# Designing an antibody Fv against a DUF3081 domain-containing protein

Target sequence: MKSKTYDIINQLLLEYETGVRKNDDITIHEVIGLHEEKGVIFGALEVEYNDYCYLIHFEIGNRWVFPSKNDIKEIENTLFNIIDEEIKKHFKN

Starting Fv, numbered sequentially along each chain: VH: QVQLVQSGAEVKKPGASVKVSCKASGYTSPIFFLHWVRQAPGQGLEWIGKIFTAFDSTHFNQKFEDRATLTVDRSTSTVYMELSSLRSEDTAVYYCAKDRKKILYYWGQGTTVTVSS VL: DIQMTQSPSSLSASVGDRVTITCRTSGNVYKLLAWYQQKPGKAPKLLIYNADDLADAVPSRFSGSGSGTDYTLTISSLQPEDFATYYCQHYLRASRTFGGGTKVEIK

Computed backbone of the complex, before any changes:
């Protein structure tokens, strides 16, 4: 059984993947996988940042017990902060 | 600046296959999305498909799904498009295009493929 | 599957004229729409993306507008070098679909 947080993240990623929803810095080209295990949501994405493309993996802990509509923005911000951190791990200066 | 250089013109008989190359050069990552688009004489643009070069993830226009193959040689940043079971209707100029934020920004010079008896 | 309908299919205009080309989509493409210029024997060149953003090094006489299913390319003052065929193209999801093209000829 998937959490409501999982459903929110899945919907957000689908909207970014189709292009309906946009991030100023990060383009999500394709969602390769998304699953939830023991309160952690795992994902793999094909992304573009600053003219470079990456395959990244991310983990996001589900700290939202009963997410409200107000929590959707917090979930989105958390998701993209983690994605940004994963992209930056590919930088070697 | 990104440059896409395609292989030369091809003349083929019906039933044969053709393999067109597209080499990316300039200030570009070896990992990118490359698209193929064709244009028959006097006709509009038709999208064939795309490849993500990191691990050969592909998407195709349904029309071409069973005849088109996209592959990559990462050591040379060269993508190959192969179209099999050629028909006279496949006579066209074939373009590669590199996307940027899902938009086809950079285009190759085109490769003319002529299919005739 | 989103269908793209361009109109007109061709037009004739004089240097200095304002030219308007339309692209209608069978479903909402959320401004994920580009315009390309193609001259004979040449690859297409990007003009407009995201419906209304001007691509690099494209003259400001080109502009785009629209939302939902109705999109417009405008050339405010047609120049001799603007004789070409113009294509709209959506990029909603993984696929790409081009409009049928609009050939712009000088009278």
């Amino acid at each position: 059984m998937k959490s409501k947080t999982y459903d929110i993240i899945n919907q957000l990623l689908l909207e970014y993947e189709t292009g309906v929803r946009k991030n100023d810095d990060i383009t999500i080209h394709e969602v390769i996988g998304l699953h939830e295990e023991k309160g952690v949501i795992f994902g793999a994405l094909e992304v573009e940042y600053n003219d470079y493309c990456y395959l990244i993996h991310f983990e996001i802990g589900n700290r939202w017990v009963f997410p409200s509509k107000n929590d959707i923005k917090e979930i989105e911000n958390t998701l993209f902060n983690i994605i940004d951190e994963e992209i930056k791990k590919h930088f070697k200066n | 600046q990104v440059q896409l250089v395609q292989s030369g013109a091809e003349v083929k008989k019906p039933g044969a296959s053709v393999k067109v190359s597209c080499k990316a050069s300039g200030y570009t990552s070896p990992i990118f999305f490359l698209h193929w688009v064709r244009q028959a004489p006097g006709q509009g643009l038709e999208w064939i498909g795309k490849i993500f070069t990191a691990f050969d993830s592909t998407h195709f226009n349904q029309k071409f799904e069973d005849r088109a193959t996209l592959t990559v040689d990462r050591s040379t940043s060269t993508v190959y498009m192969e179209l099999s079971s050629l028909r006279s209707e496949d006579t066209a100029v074939y373009y590669c295009a590199k996307d940027r934020k899902k938009i086809l920004y950079y285009w190759g010079q085109g490769t003319t493929v002529t299919v005739s008896s | 599957d989103i269908q793209m309908t361009q109109s007109p299919s061709s037009l004739s205009a004089s240097v200095g004229d304002r030219v308007t080309i339309t692209c209608r989509t069978s479903g909402n493409v959320y401004k994920l729409l580009a315009w390309y210029q193609q001259k004979p024997g040449k690859a297409p060149k990007l003009l407009i993306y995201n419906a209304d953003d001007l691509a690099d090094a494209v003259p400001s006489r080109f502009s785009g507008s629209g939302s939902g299913t109705d999109y417009t390319l405008t050339i405010s003052s047609l120049q001799p070098e603007d004789f070409a065929t113009y294509y709209c193209q959506h990029y909603l999801r993984a696929s790409r679909t081009f409009g049928g093209g609009t050939k712009v000829e000088i009278k």

All structures and binding outcomes here are model predictions, and experiments might show otherwise.

## VH Ser29Thr/Phe33Gln/Phe52Asp

What do these edits in CDR-H1 and CDR-H2 do? The variant is predicted to bind far worse than the starting design, with no reliable placement on the target. Originally, Ser29 touches target Tyr52, both phenylalanines rest on target Glu46 and Cys53, and Phe33 also meets His29. Putting an acid near Glu46 may hurt, but no edit is isolated.

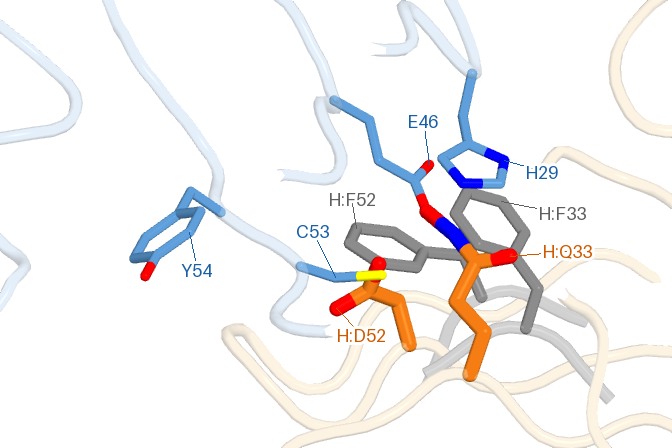
VH Phe33Gln/Phe52Asp near target His29, Glu46, Cys53 and Tyr54, with old side chains gray, new ones orange and target residues blue. Throughout, dashed lines are the polar contacts of just the one model drawn; the discussion ignores those that don't recur across predictions.

## VL Tyr30Phe

Does this CDR-L1 hydroxyl matter? The variant scores level with the starting design, which stays the lead. Either ring lies against target Val20, suggesting the hydroxyl adds little.

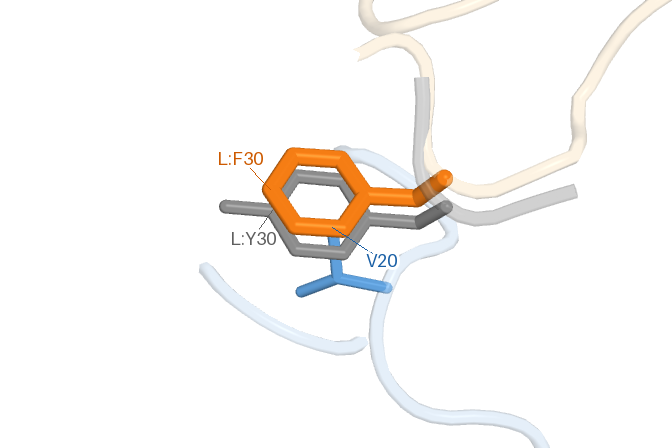
VL Tyr30Phe beside target Val20.

## VH Phe33Leu

How does leucine fare in CDR-H1? It is predicted to bind better and becomes the current lead. Leu33 keeps target His29 but gives up Glu46 and Cys53, while VH Phe52 replaces VH Lys102 against His29. The smaller hydrophobe may let the neighboring ring settle in.

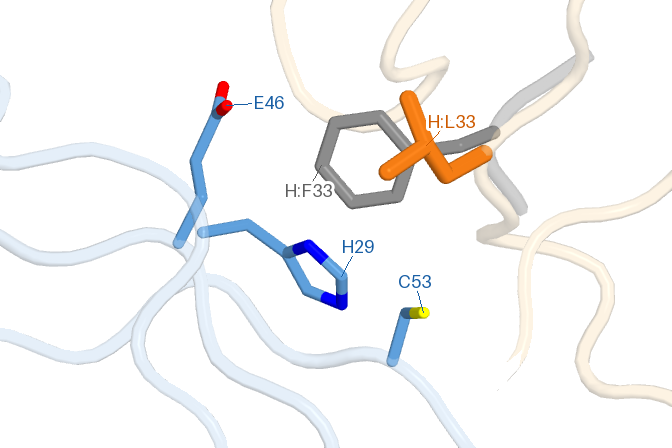
VH Phe33Leu with target His29, Glu46 and Cys53.

## VH Phe52Val

What happens with valine in CDR-H2? This variant scores below the current lead. Phe52 covers target His29, Glu46 and Cys53, whereas valine reaches only Glu46, and VH Phe55 leaves target Ile32. A new salt bridge from VH Lys50 to Glu46 apparently cannot repay the lost packing.

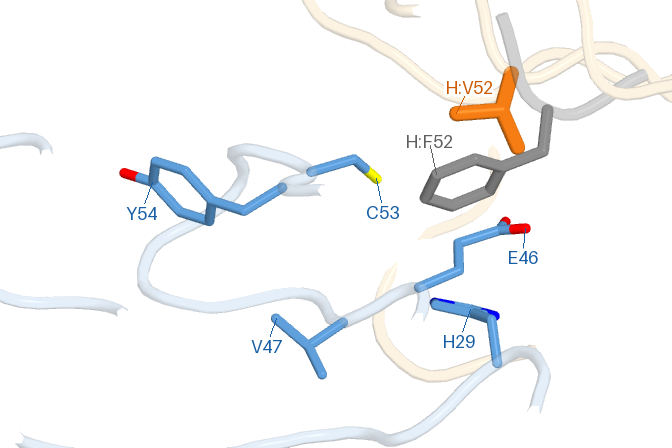
VH Phe52Val with target His29, Glu46, Cys53 and Tyr54.

## VH Tyr27Arg and VL Leu32Ile/Leu92Ala

How do these edits across three loops combine? A weaker binder is expected. Arg27 loses tyrosine's faint touch on target Tyr52, Ala92 only grazes target Thr18, and Ile32 adds Thr18 to its Gly19 contact. VL Arg93 loses its backbone hydrogen bond with Thr18, a possible cost that cannot be assigned to one edit.

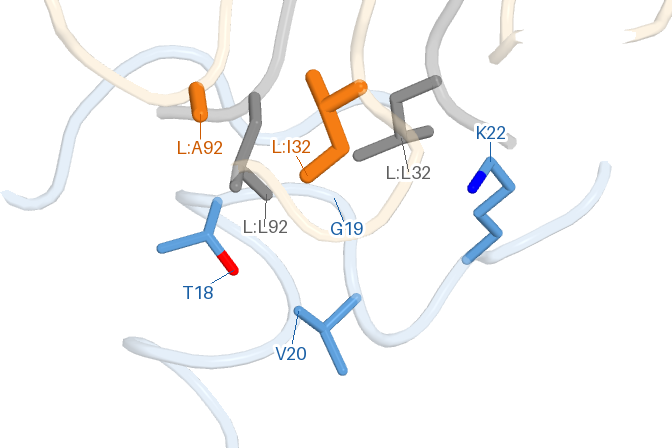
VL Leu32Ile/Leu92Ala along target Thr18, Gly19, Val20 and Lys22.

## VH Tyr27Leu/Ser29Tyr and VL Leu32Arg

What follows from editing both CDR1 loops? The variant scores far below the current lead, and its position on the target is uncertain. The original VH residues border target Tyr52, and VL Leu32 sits on target Gly19. Crowding at Tyr52 or repulsion between arginine and target Lys22 is plausible, though unproven.

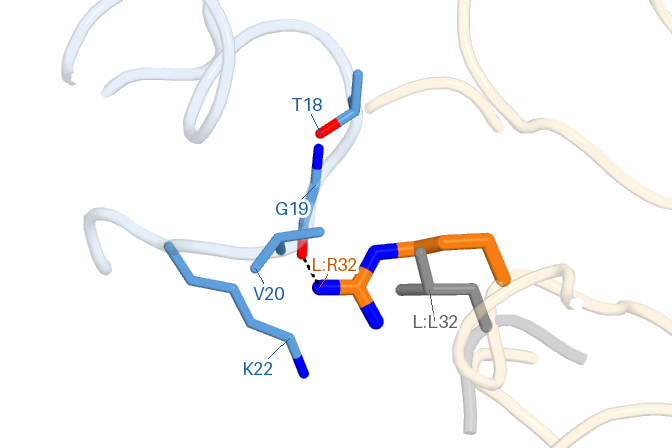
VL Leu32Arg near target Thr18, Gly19, Val20 and Lys22.

## VL Leu92Asn

What does an amide do in CDR-L3? It is predicted to bind worse. Both side chains merely brush target Thr18 and Val20, but VL Arg93 loses its hold on Thr18, and VH Lys102 its hydrogen bond to target Tyr16's backbone. Leucine may keep neighboring contacts in place.

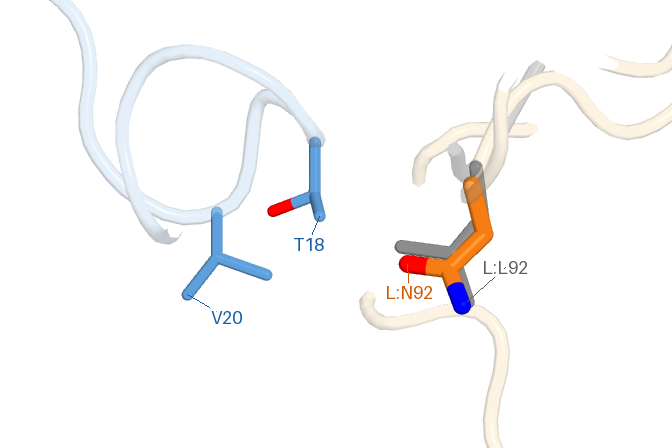
VL Leu92Asn beside target Thr18 and Val20.

## VH Lys101Asn

Does this CDR-H3 charge matter? Predicted binding is essentially unchanged, so the edit is not kept. The backbone hydrogen bond to target Glu48 persists, needing no particular side chain. Asparagine adds a hydrogen bond to target Thr27, while VH Phe52 slips off His29.

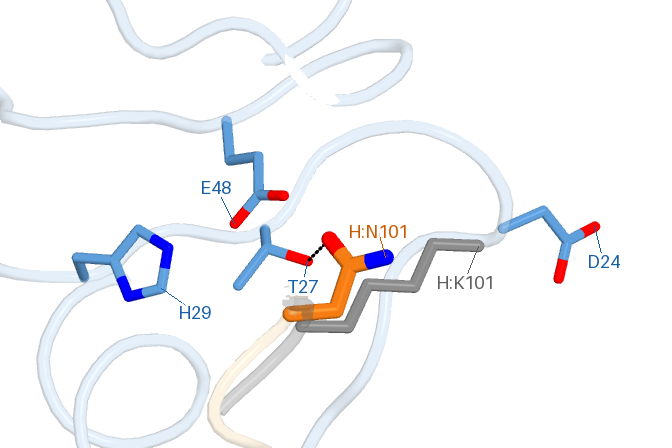
VH Lys101Asn with target Asp24, Thr27, His29 and Glu48.

## VH Phe55Ile

How does isoleucine compare with this CDR-H2 ring? It scores above the current lead and is carried forward. Ile55 retains target Ile32 but releases target Leu55, and VH Tyr27 gains a hydrogen bond to target Asp51's backbone. A smaller aliphatic group may let the loops seat differently.

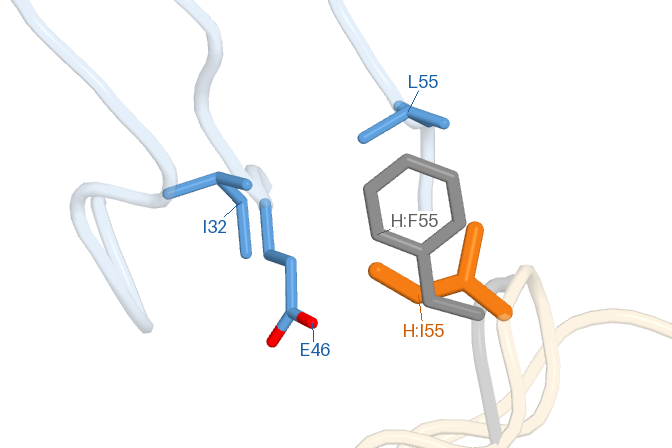
VH Phe55Ile with target Ile32, Glu46 and Leu55.

## VH Asp99Asn

What if this CDR-H3 acid becomes neutral? The variant is expected to be a much weaker binder. Asp99 sits near the like-charged target Glu48, while asparagine hydrogen-bonds to Glu48 and His29, which looks favorable. However, VH Tyr27 loses target Asp51, and VH Phe52 trades target Cys53 for Leu55. The contacts do not explain so large a drop; aspartate may support the loop's shape.

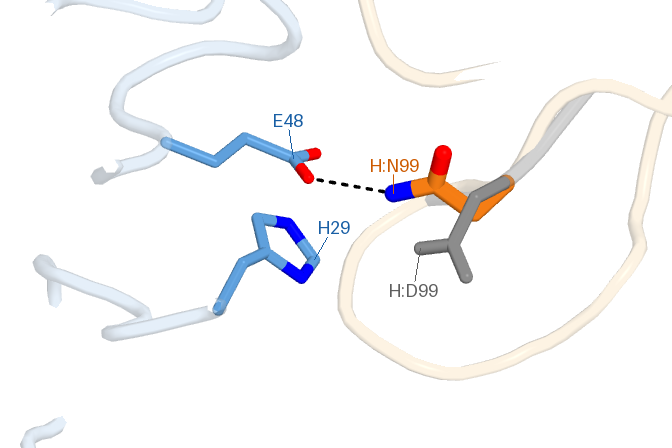
VH Asp99Asn with target His29 and Glu48.

## VH Ile55Leu

Does branching matter in CDR-H2? Leucine is predicted to bind better and joins the current lead. It reaches both target Ile32 and Leu55, and VH Phe52 regains target His29, although VH Ser57 loses a hydrogen bond to target Glu30. Leucine may bridge the hydrophobic pair without phenylalanine's bulk.

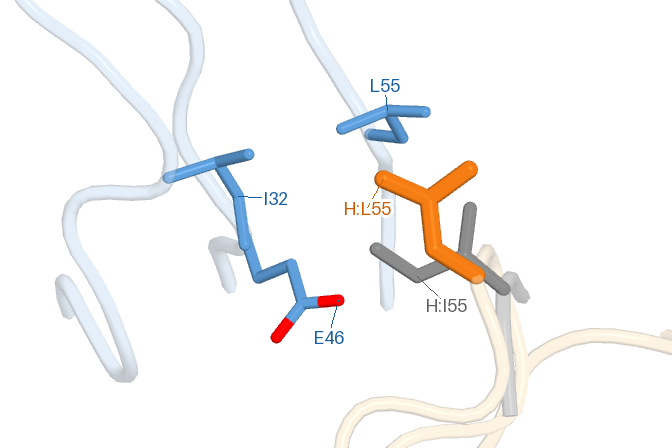
VH Ile55Leu with target Ile32, Glu46 and Leu55.

## VH Lys98Arg

Are the two bases interchangeable at the start of CDR-H3? Arginine scores below the current lead. Lysine only skims target Asp51, and arginine makes no lasting contact, so the interface offers little explanation.

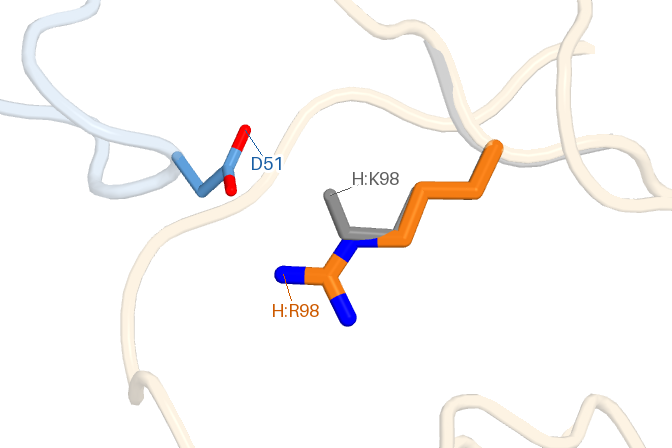
VH Lys98Arg near target Asp51.

## VL Ala94Ser

What does an added hydroxyl do in CDR-L3? The variant scores about the same and is set aside. Neither residue consistently meets the target, which fits that indifference.

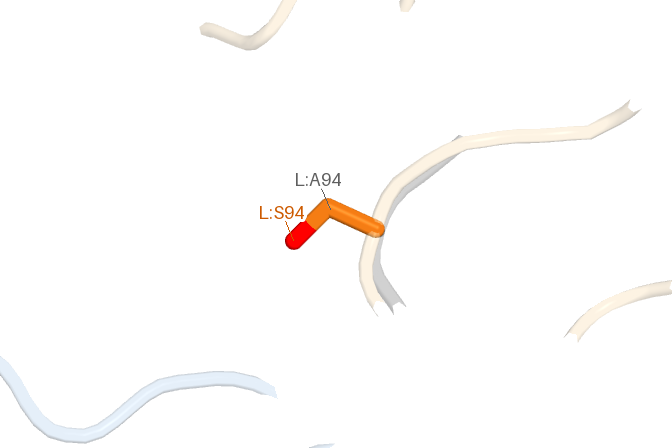
VL Ala94Ser, with no target residue close enough to draw.

## VH Phe52Asn

How does a polar amide fare at this CDR-H2 position? It is predicted to bind far worse. Packing on target His29, Glu46 and Cys53 gives way to a hydrogen bond with Glu46. VH Ser57, His59 and Lys102 also lose hydrogen bonds to target Glu46, Glu30 and Tyr16, respectively. As with valine, the ring's broad surface seems hard to replace.

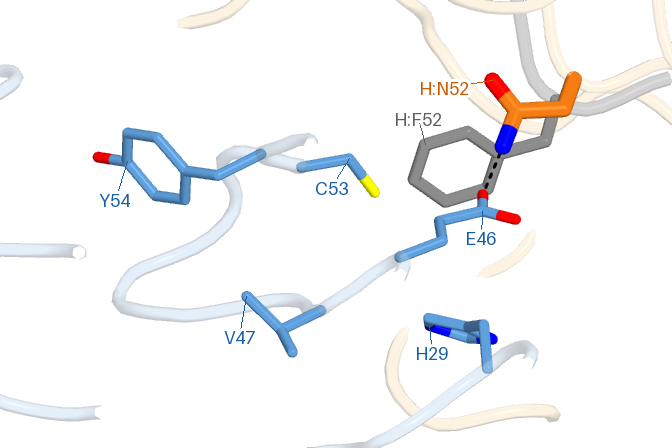
VH Phe52Asn with target His29, Glu46, Cys53 and Tyr54.

## VH Ile31Asn/Ala54Pro/Leu55Ile

What comes of these CDR-H1 and CDR-H2 edits? The variant is expected to be a stronger binder and becomes the current lead. Where Ile31 leaned on target Cys53, Asn31 forms a backbone-to-backbone hydrogen bond with it and touches Tyr52. Position 54 shifts from target Leu55 to Cys53, and position 55 swaps target Ile32 for Glu46 while keeping Leu55. A closer fit along this strand may explain the gain, which belongs to the set: isoleucine alone scores below leucine in the earlier comparison.

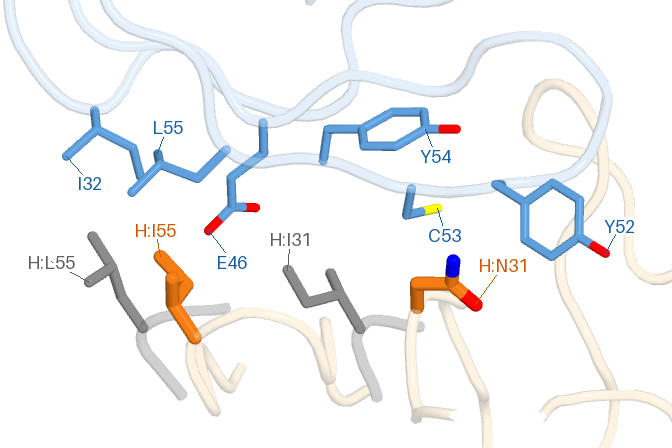
VH Ile31Asn/Leu55Ile with target Ile32, Glu46, Tyr52, Cys53 and Leu55.

## VH Tyr27Trp/Pro54Leu/Lys101Phe

What do bulkier residues in all three VH loops do? The variant scores far below the current lead and yields no dependable bound arrangement. In the lead, Tyr27 engages target Asp51 and Tyr52, Pro54 rests on Cys53, and Lys101's backbone bonds to Glu48. Added bulk could disturb any of these.

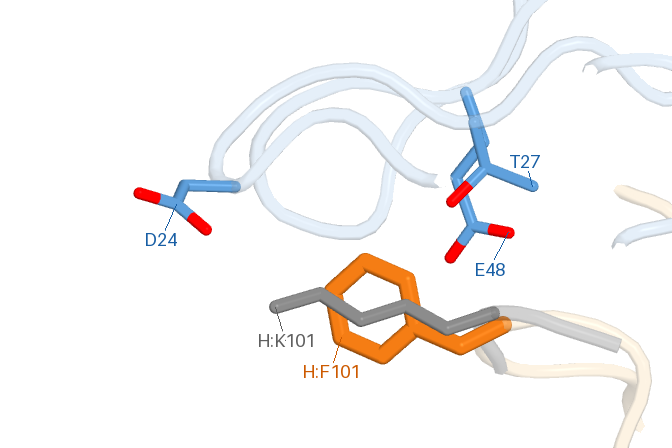
VH Lys101Phe near target Asp24, Thr27 and Glu48.

## VH Tyr27Phe/Lys102Ser and VL Leu32Phe

How does this combination across CDR-H1, CDR-H3 and CDR-L1 fare? A much weaker binder is expected. Phe27 keeps target Tyr52 but loses the hydrogen bond to Asp51. Lys102 bonds to the backbone of target Glu17 and Ile28, whereas short Ser102 only grazes Thr27 and His29. Phe32 spreads from target Gly19 onto Val20 and Lys22. The lost hydrogen bonds may outweigh that extra packing, though the edits are not separated.

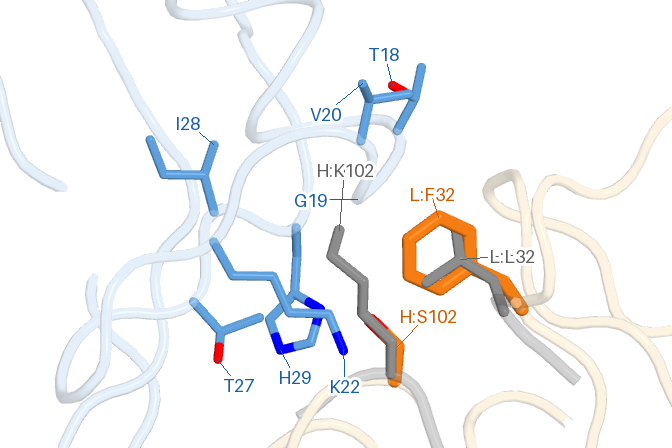
VH Lys102Ser and VL Leu32Phe with target Thr18, Gly19, Val20, Lys22, Thr27, Ile28 and His29.

## The best design and what the target wants

The best design carries VH Ile31Asn/Phe33Leu/Ala54Pro/Phe55Ile. It has a confidently modelled interface and is predicted to bind far better than the start.

Its sequence: VH: QVQLVQSGAEVKKPGASVKVSCKASGYTSPNFLLHWVRQAPGQGLEWIGKIFTPIDSTHFNQKFEDRATLTVDRSTSTVYMELSSLRSEDTAVYYCAKDRKKILYYWGQGTTVTVSS VL: DIQMTQSPSSLSASVGDRVTITCRTSGNVYKLLAWYQQKPGKAPKLLIYNADDLADAVPSRFSGSGSGTDYTLTISSLQPEDFATYYCQHYLRASRTFGGGTKVEIK

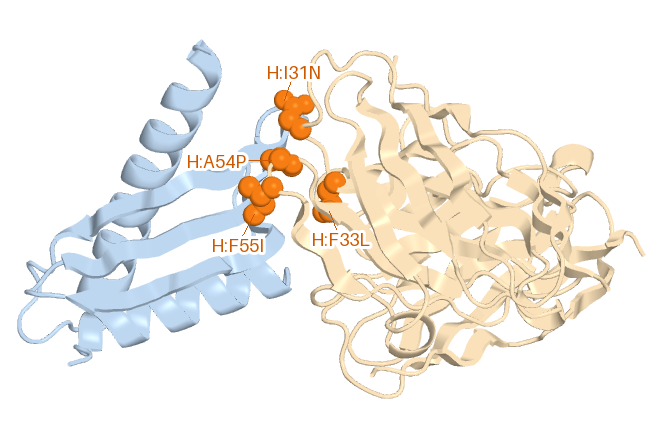
The whole final complex, with the target pale blue, the binder pale orange and side chains that differ from the start as orange spheres.

Over the target strands bearing His29, Glu46, Cys53 and Leu55, the predictions favor an aromatic ring at VH 52, flanked by leucine at VH 33 and a branched aliphatic residue at VH 55. Asn31 and Pro54 are favored as a set with Ile55.

In CDR-H3, they favor keeping Asp99, despite nearby target Glu48, and Lys98. The best design also retains VH Arg100's salt bridge to target Asp51 and the hydrogen bonds from VH Tyr27 and Lys102 to the target backbone, though none is tested alone. Along target Thr18 to Val20, VL Leu92 is preferred to asparagine, apparently supporting VL Arg93's backbone bond.

VL Phe30, VL Ser94 and VH Asn101 are tolerated. The predictions argue against small or polar residues at VH 52, and against exchanging established packing or a charge for a new hydrogen bond on local appearance alone.